The target was the ribosome-associated translation inhibitor RaiA from Dependentiae bacterium.

Target sequence: MQKRIVYKGMESTPVLEEFANKHLEKVEKLLDPQRTPIVIDLVLENAAVHSHHKVTLSLKTPEYNLIASHEGPEMYQEIDRVTDKMVREIRRAKERLDSIHKGKNDN

Starting minibinder sequence: SEEELNKLMEELGKLILEEIMKDDKGKGLSYSEKAARADKLYKRFLKAFKSKSEKALEKFFKEEFAKYVTPKTKKKLKKLEKKLIKFIKKKKKQ

Predicted complex (target, then binder):
Amino acid sequence: MQKRIVYKGMESTPVLEEFANKHLEKVEKLLDPQRTPIVIDLVLENAAVHSHHKVTLSLKTPEYNLIASHEGPEMYQEIDRVTDKMVREIRRAKERLDSIHKGKNDN
Amino acid sequence: SEEELNKLMEELGKLILEEIMKDDKGKGLSYSEKAARADKLYKRFLKAFKSKSEKALEKFFKEEFAKYVTPKTKKKLKKLEKKLIKFIKKKKKQ
């Protein structure tokens, strides 16, 4: 599993790093660790013009190729929002895969 | 050593986040709102530490962070404070 947190236009703190890692764990829990490669990229960006924060979360696995983003005035809130969006996208993708498997088993 | 200092600062950041997440006074705040508060508190620590003022650092631990600290964590924090003060004293002599 490859996890990366990238900081653009800002520096990390131990608090931010810990918070971000705990949020990435929410995504990891929904994945099959044996279906490799698993690549998770979290990009935390502070725009210089207006103290704007943009958060982008990318997930690439054999099963998923998903991206979620949010931007707003509070970095921690945007991390939470992006993570929730990614979790929802994974669940939707799982439901689509389950529907395909059940449809194949119908007479 | 610089590596030891980085580890102490990482440990402090984790403790600040953990104690604020447990704090009953933050009832009704979201997880992200509590984390933002923890980061602001860590930045106050950093300002005090970079000032190389032992009084400023002692004030942070006794007044600013202490209101979040449980008795279980208090002993660990005293050890961290002592080590951080030693780093300030070493830097003043250089």
């Amino acid at each position: 599993m490859q996890k990366r947190i990238v900081y653009k236009g800002m520096e990390s703190t131990p608090v931010l790093e810990e918070f971000a890692n705990k949020h990435l764990e929410k995504v990891e829990k929904l994945l099959d660790p044996q279906r490799t490669p698993i690549v998770i990229d979290l990009v935390l960006e502070n725009a210089a013009v207006h103290s704007h924060h943009k958060v982008t979360l990318s997930l690439k696995t054999p099963e998923y190729n998903l991206i979620a983003s949010h931007e707003g005035p509070e970095m921690y809130q945007e991390i939470d929002r992006v993570t929730d969006k990614m979790v929802r996208e994974i669940r939707r993708a799982k439901e689509r895969l389950d529907s395909i498997h059940k449809g194949k088993n119908d007479n | 050593s610089e590596e030891e200092l980085n580890k102490l600062m990482e440990e402090l950041g984790k403790l600040i986040l953990e104690e604020i997440m447990k704090d009953d006074k933050g009832k009704g705040l979201s997880y992200s709102e509590k984390a933002a508060r923890a980061d602001k508190l860590y930045k106050r620590f950093l300002k005090a530490f970079k000032s190389k003022s032992e009084k400023a650092l002692e004030k942070f631990f006794k007044e600013e962070f202490a209101k979040y600290v449980t008795p279980k964590t208090k002993k660990k924090l005293k050890k961290l404070e002592k080590k951080l003060i030693k780093f300030i004293k070493k830097k003043k002599k250089q």

Every binding outcome here was computed from predicted structures, and nothing was measured.

## Variant 1

We began with four substitutions in the binder's second helix, Y31T, A36H, D39E and Y42R, and the predicted effect was strongly negative. Originally, binder Y31 rested against target F19 and H23, binder A36 against target Y76, and binder Y42 against target T13, P14 and V15. Binder D39 hydrogen-bonded to target T13 and Y76. The variant could not be placed reliably, so its contacts were unknown, and the starting design remained the running best.

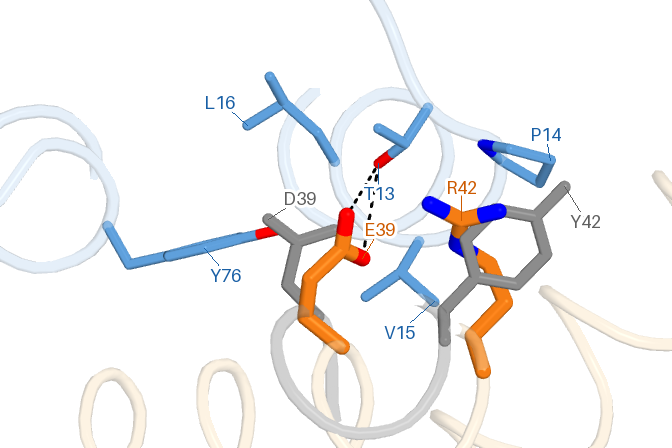
Binder D39E and Y42R, with old side chains in gray, new ones in orange, and target T13, P14, V15, L16 and Y76 in blue. Only one of the repeated predictions is pictured each time, with dashes for its possible hydrogen bonds; only those that persist from model to model count as bonds in the text.

## Variant 2

Y31L, A35G, A38E and D39E were together predicted to weaken binding greatly. Binder A35 had sat against target F19 and Y76, while binder A38 grazed target V15. A charge beside that nonpolar valine may have been costly, but no dependable model of the complex emerged to check the idea.

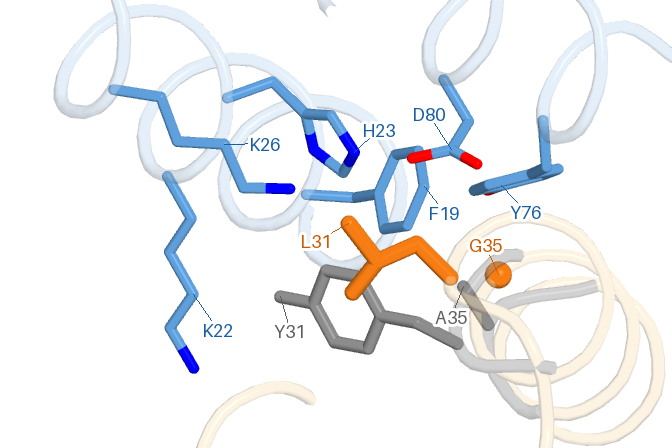
Binder Y31L and A35G overlaid on the earlier pose, near target F19, H23 and Y76.

## Variant 3

For K14R, L17E, Y31W and D39E, the predicted effect was sharply negative. In the first helix, binder K14 and L17 had both leaned on target E18, so glutamate at binder position 17 could have brought two negative charges together. That remained a guess, because the variant's placement was uncertain.

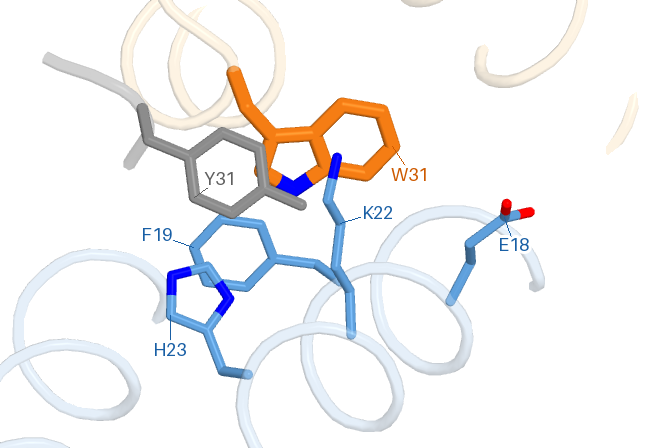
Binder Y31W beside target E18, F19, K22 and H23.

## Variant 4

Next came E10D, S32A and A35V, which were predicted to weaken binding substantially. Binder E10 had only brushed target P14, and binder S32 had lain against target Y76. Branched valine at binder position 35 may have crowded the rings of target F19 and Y76, though there was no trustworthy pose to inspect.

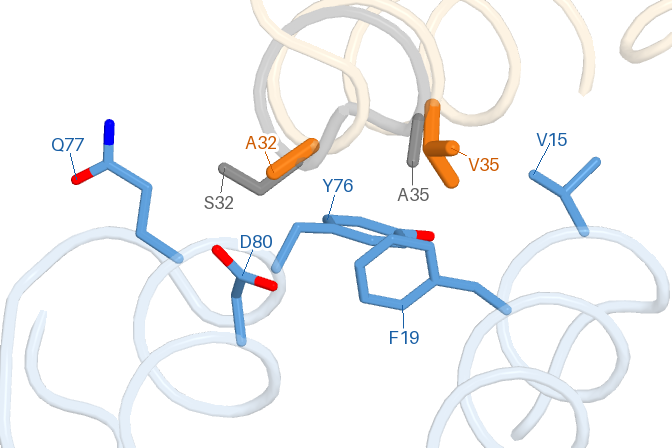
Binder S32A and A35V with target V15, F19, Y76, Q77 and D80.

## Variant 5

Combining G13K, S32A, A35G and D39G had a large negative predicted effect, and the binder found no clear position. Lysine added bulk where binder G13 had skimmed target P14 and V15. Glycine at binder position 39 removed the carboxylate that had bonded to target T13 and Y76. Either could have contributed.

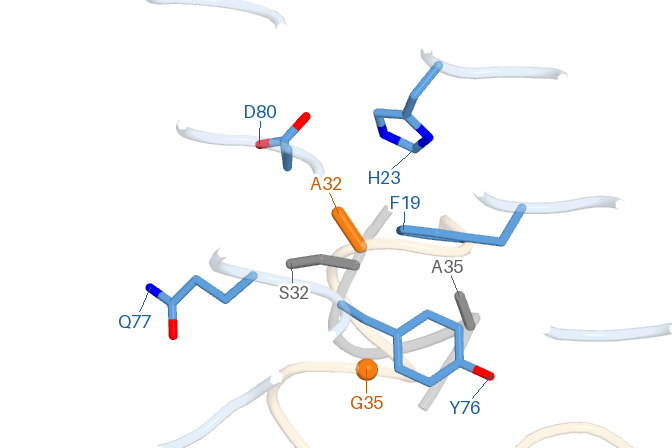
Binder S32A and A35G with target F19, H23, Y76, Q77 and D80.

## Variant 6

D39P, on its own, was predicted to weaken binding severely, leaving no reliable pose. Proline cannot reproduce aspartate's hydrogen bonds to target T13 and Y76, and it also lacks the backbone hydrogen that a helix relies on. So the damage traced to one position, but it could have reflected lost bonds, a distorted helix or both.

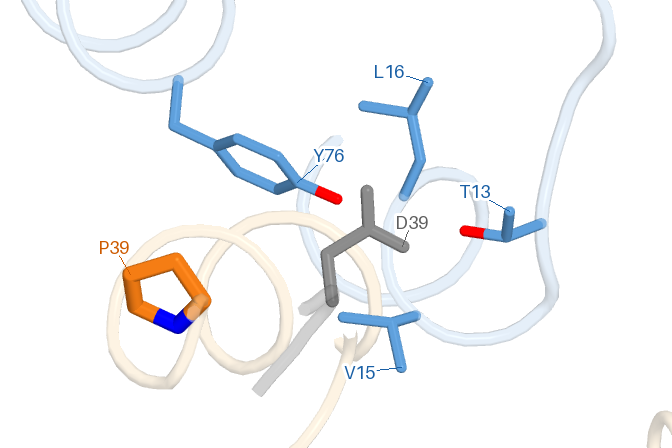
Binder D39P superimposed on the earlier pose, with target T13, V15, L16 and Y76.

## Variant 7

With M9L, S32F, A35I and D39M, the predicted effect was heavily negative. Binder S32, A35 and D39 had all met target Y76, and each became larger and nonpolar. Crowding and the loss of hydrogen bonds were plausible causes, although the new arrangement could not be modelled with confidence.

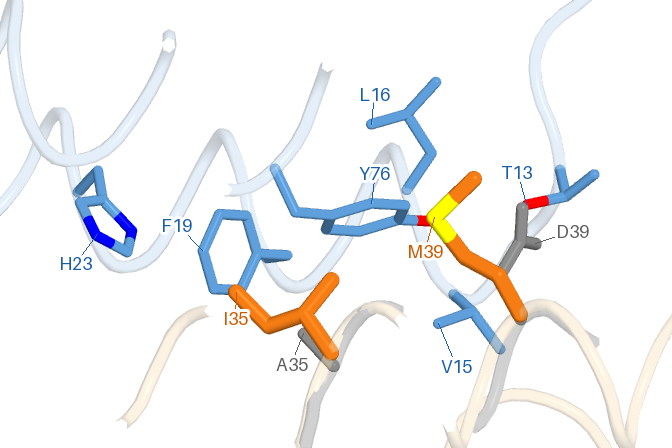
Binder D39M and A35I laid over the earlier pose, near target T13, V15, F19 and Y76.

## Variant 8

The substitutions K14L, A35S and D39G were predicted to weaken binding markedly, and the pose was unresolved. The binder gave up a positive charge beside target E18, put a hydroxyl where alanine had met target F19, and lost the side chain that bonded to target T13 and Y76. Their separate costs were unknown.

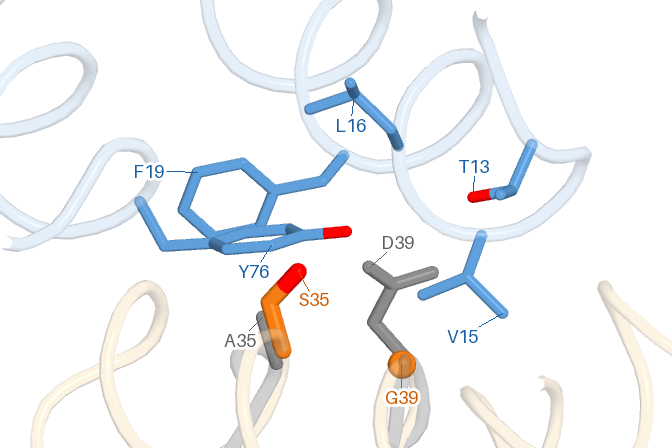
Binder A35S and D39G overlaid on the earlier pose, with target T13, V15, L16, F19 and Y76.

## Variant 9

For M9Q, the predicted effect was about neutral. Methionine and glutamine alike made only glancing contact with target P14, which suggested that this first-helix position contributed little. The substitution was not kept.

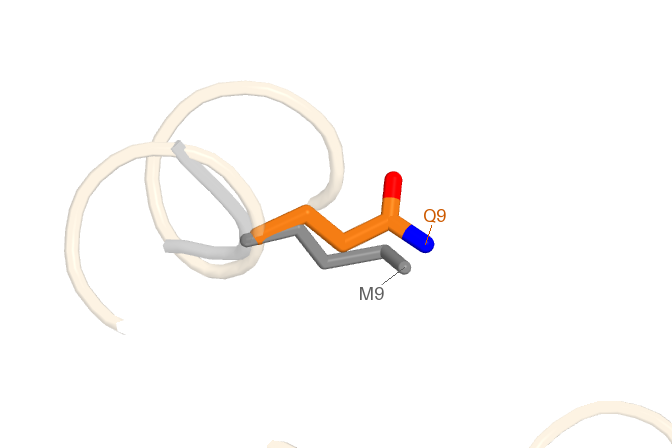
Binder M9Q, with no target residue near enough to draw.

## Variant 10

L17M, A36D and Y42V were predicted to weaken binding, though less drastically than the earlier losses. Binder Y42 had covered target T13, P14 and V15, a stretch that the smaller valine would probably struggle to span. Binder position 36 also acquired a charge beside target Y76. Without a credible pose, neither explanation could be confirmed.

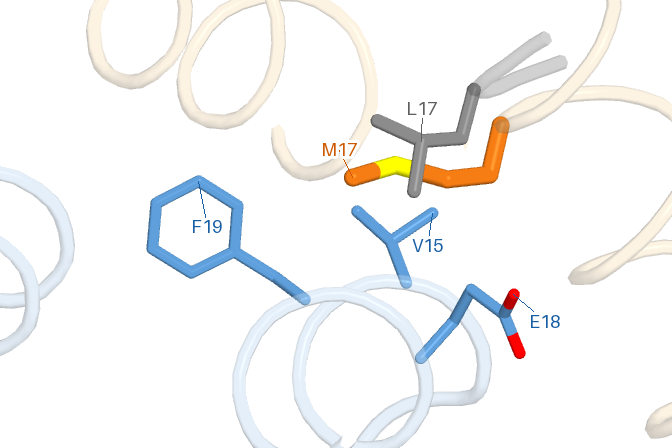
Binder L17M beside target V15, E18 and F19.

## Variant 11

Then came three valines, A35V, D39V and Y42V, with a strongly negative predicted effect and no settled placement. Valine's side chain could not replace the hydrogen bonds from binder D39 to target T13 and Y76. It is also a poor helix former, so the second helix itself may have suffered.

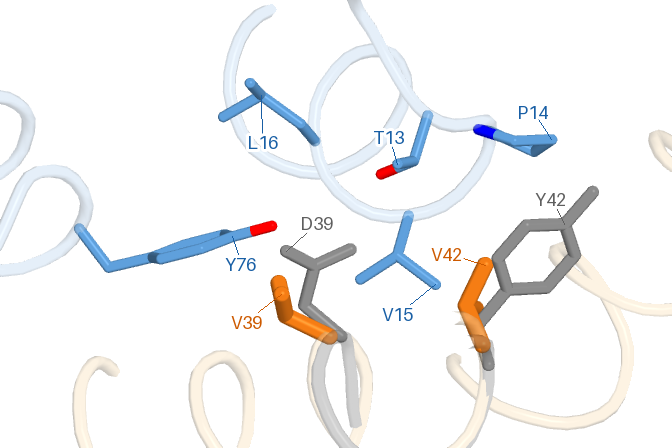
Binder D39V and Y42V superimposed on the earlier pose, with target T13, P14, V15, L16 and Y76.

## Variant 12

E10M left predicted binding essentially unchanged. Methionine settled against target P14, which the binder's glutamate had scarcely reached, yet the closer contact brought no evident benefit. The starting design was still the running best.

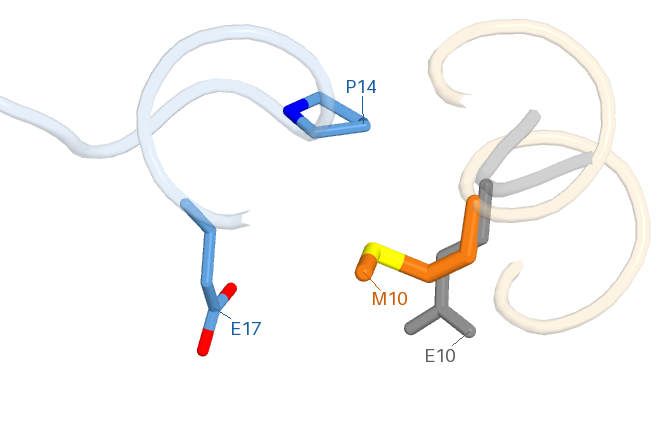
Binder E10M beside target P14 and E17.

## Variant 13

Y31S, on its own, was predicted to strengthen binding greatly. The tyrosine had pressed against target F19 and H23, whereas serine only grazed target F19. Meanwhile, binder M21 gained contact with that same phenylalanine. Perhaps removing the bulky ring let the binder seat itself better. Threonine and leucine had been tried here only alongside other substitutions, which could have masked any benefit. This variant became the running best.

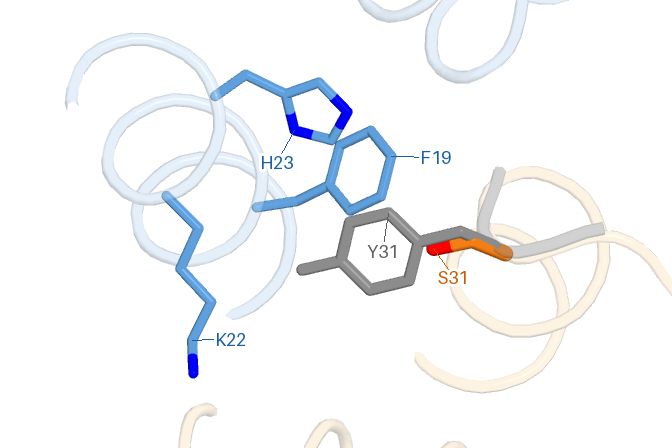
Binder Y31S beside target F19, K22 and H23.

## Variant 14

Adding E19S, A36V and D39E had a positive predicted effect. Binder A36 had by now only light contact with target Y76, while valine lay against both target E74 and Y76. Binder E39 kept the hydrogen bonds to target T13 and Y76, and traded packing against target V15 for T13. Binder L17 also lost contact with target V15, and binder position 19 had no consistent partner before or after.

Fuller packing at position 36 may have helped. Glutamate at position 39, present in three earlier losses, was evidently acceptable in this setting. All three substitutions were carried forward.

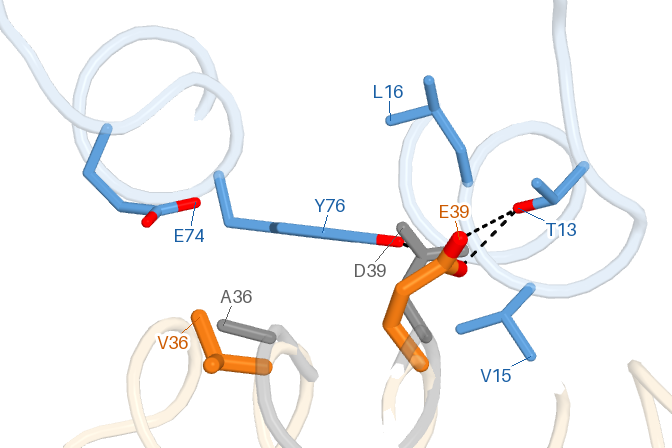
Binder D39E and A36V with target T13, V15, L16, E74 and Y76.

## Variant 15

M21I, S32V, A38M and Y42W were predicted to weaken binding considerably. Binder position 21 lost its contact with target F19. Binder V32 still lay against the target, but the backbone hydrogen bond from that position to target D80 was gone. Binder M38 engaged target V15 as binder W42 let go of it, and binder K14 came away from target E18. The larger side chains may have shifted the whole fit.

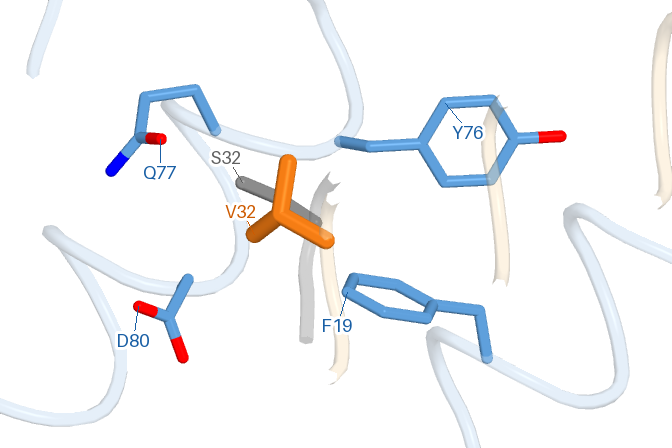
Binder S32V with target F19, Y76, Q77 and D80.

## Variant 16

For E10K, S32A, K34L and A35G, the predicted effect was positive. Binder A32 stayed against target Y76 and Q77 without the backbone bond to target D80, so that bond appeared dispensable. Binder G35 only skimmed target V15, F19 and Y76, binder K10 brushed target P14 and E17, and binder position 34 still made no lasting contact.

Binder L17 gained contact with target K22, possibly because the smaller residues allowed a closer approach. No substitution could be credited alone, and all four entered the running best.

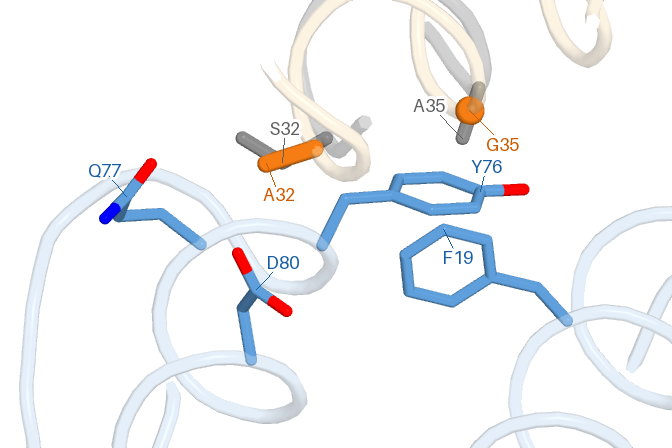
Binder S32A and A35G with target F19, Y76, Q77 and D80.

## Variant 17

Together, K10R, L17Y, A38V and K43R were predicted to weaken binding sharply. Binder Y17 kept leucine's partners, target E18, F19 and K22, and binder V38 met target V15 more fully than alanine had. Binder E18 even moved away from the like charge of target E18. However, binder A32 and V36 both lost their packing against target Y76. Added bulk may have tilted the second helix off that ring.

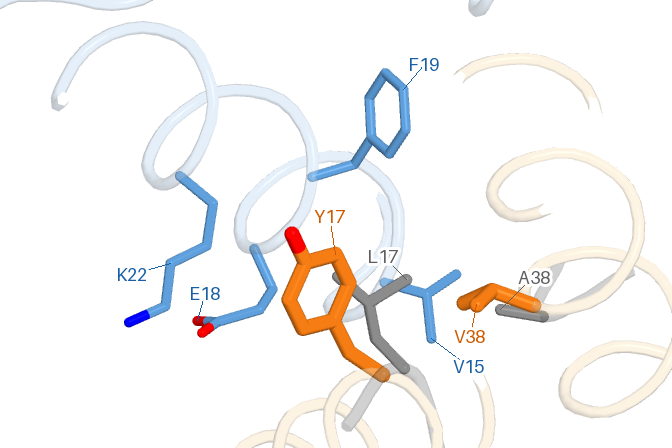
Binder L17Y and A38V with target V15, E18, F19 and K22.

## Variant 18

E58R made no appreciable difference to predicted binding. This third-helix position had no persistent contact with the target with either charge, and the running best stood.

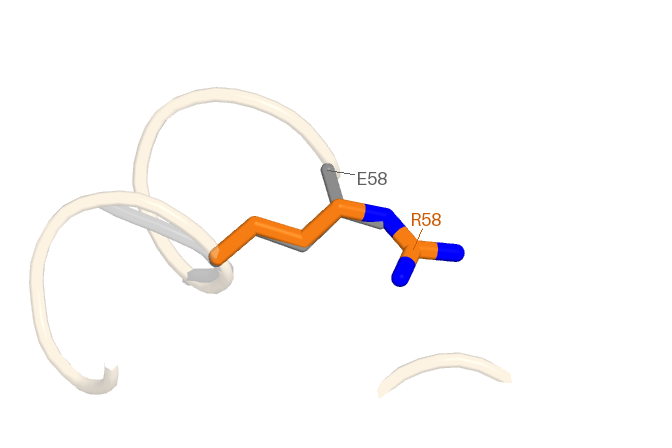
Binder E58R, with no target residue near enough to draw.

## What the predictions favored

Variant 16 was the overall best, predicted to bind far more strongly than the starting design. It carried E10K, E19S, Y31S, S32A, K34L, A35G, A36V and D39E, and its interface was modelled with confidence.

Final sequence: SEEELNKLMKELGKLILESIMKDDKGKGLSSAELGVRAEKLYKRFLKAFKSKSEKALEKFFKEEFAKYVTPKTKKKLKKLEKKLIKFIKKKKKQ

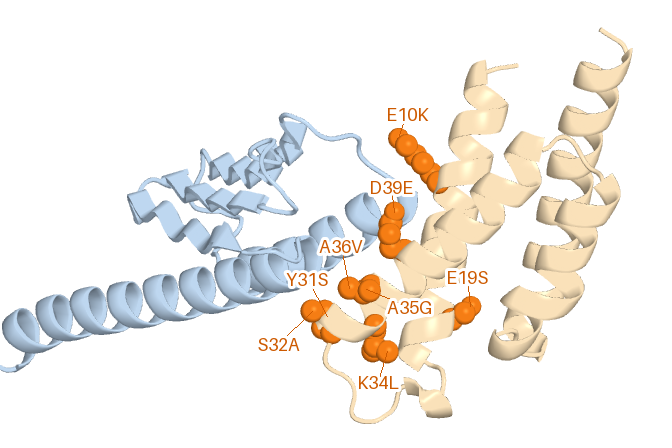
The whole final complex, with the target in pale blue, the binder in pale orange, and side chains that differ from the start as orange spheres.

The predictions favored a binder whose second helix fitted closely around target Y76. That meant a carboxylate at binder position 39 to bond with target T13 and Y76, a modest nonpolar side chain at 36, and small residues at 31, 32 and 35. Of the gains, only serine at 31 was isolated. Binder Y42 covered target T13, P14 and V15 with its ring. From the first helix, nonpolar L17 lay across target E18, F19 and K22, while the binder's positive K14 met target E18.

The predictions disfavored proline at binder position 39, and every variant lacking a carboxylate there fared poorly. Larger side chains at binder positions 32, 35 or 38, and replacements of binder K14, L17 or Y42, also appeared only in losing variants, though always with other substitutions. Overall, the favored binder kept its hydrogen bonds to target T13 and Y76 and left room for the rings of target F19 and Y76.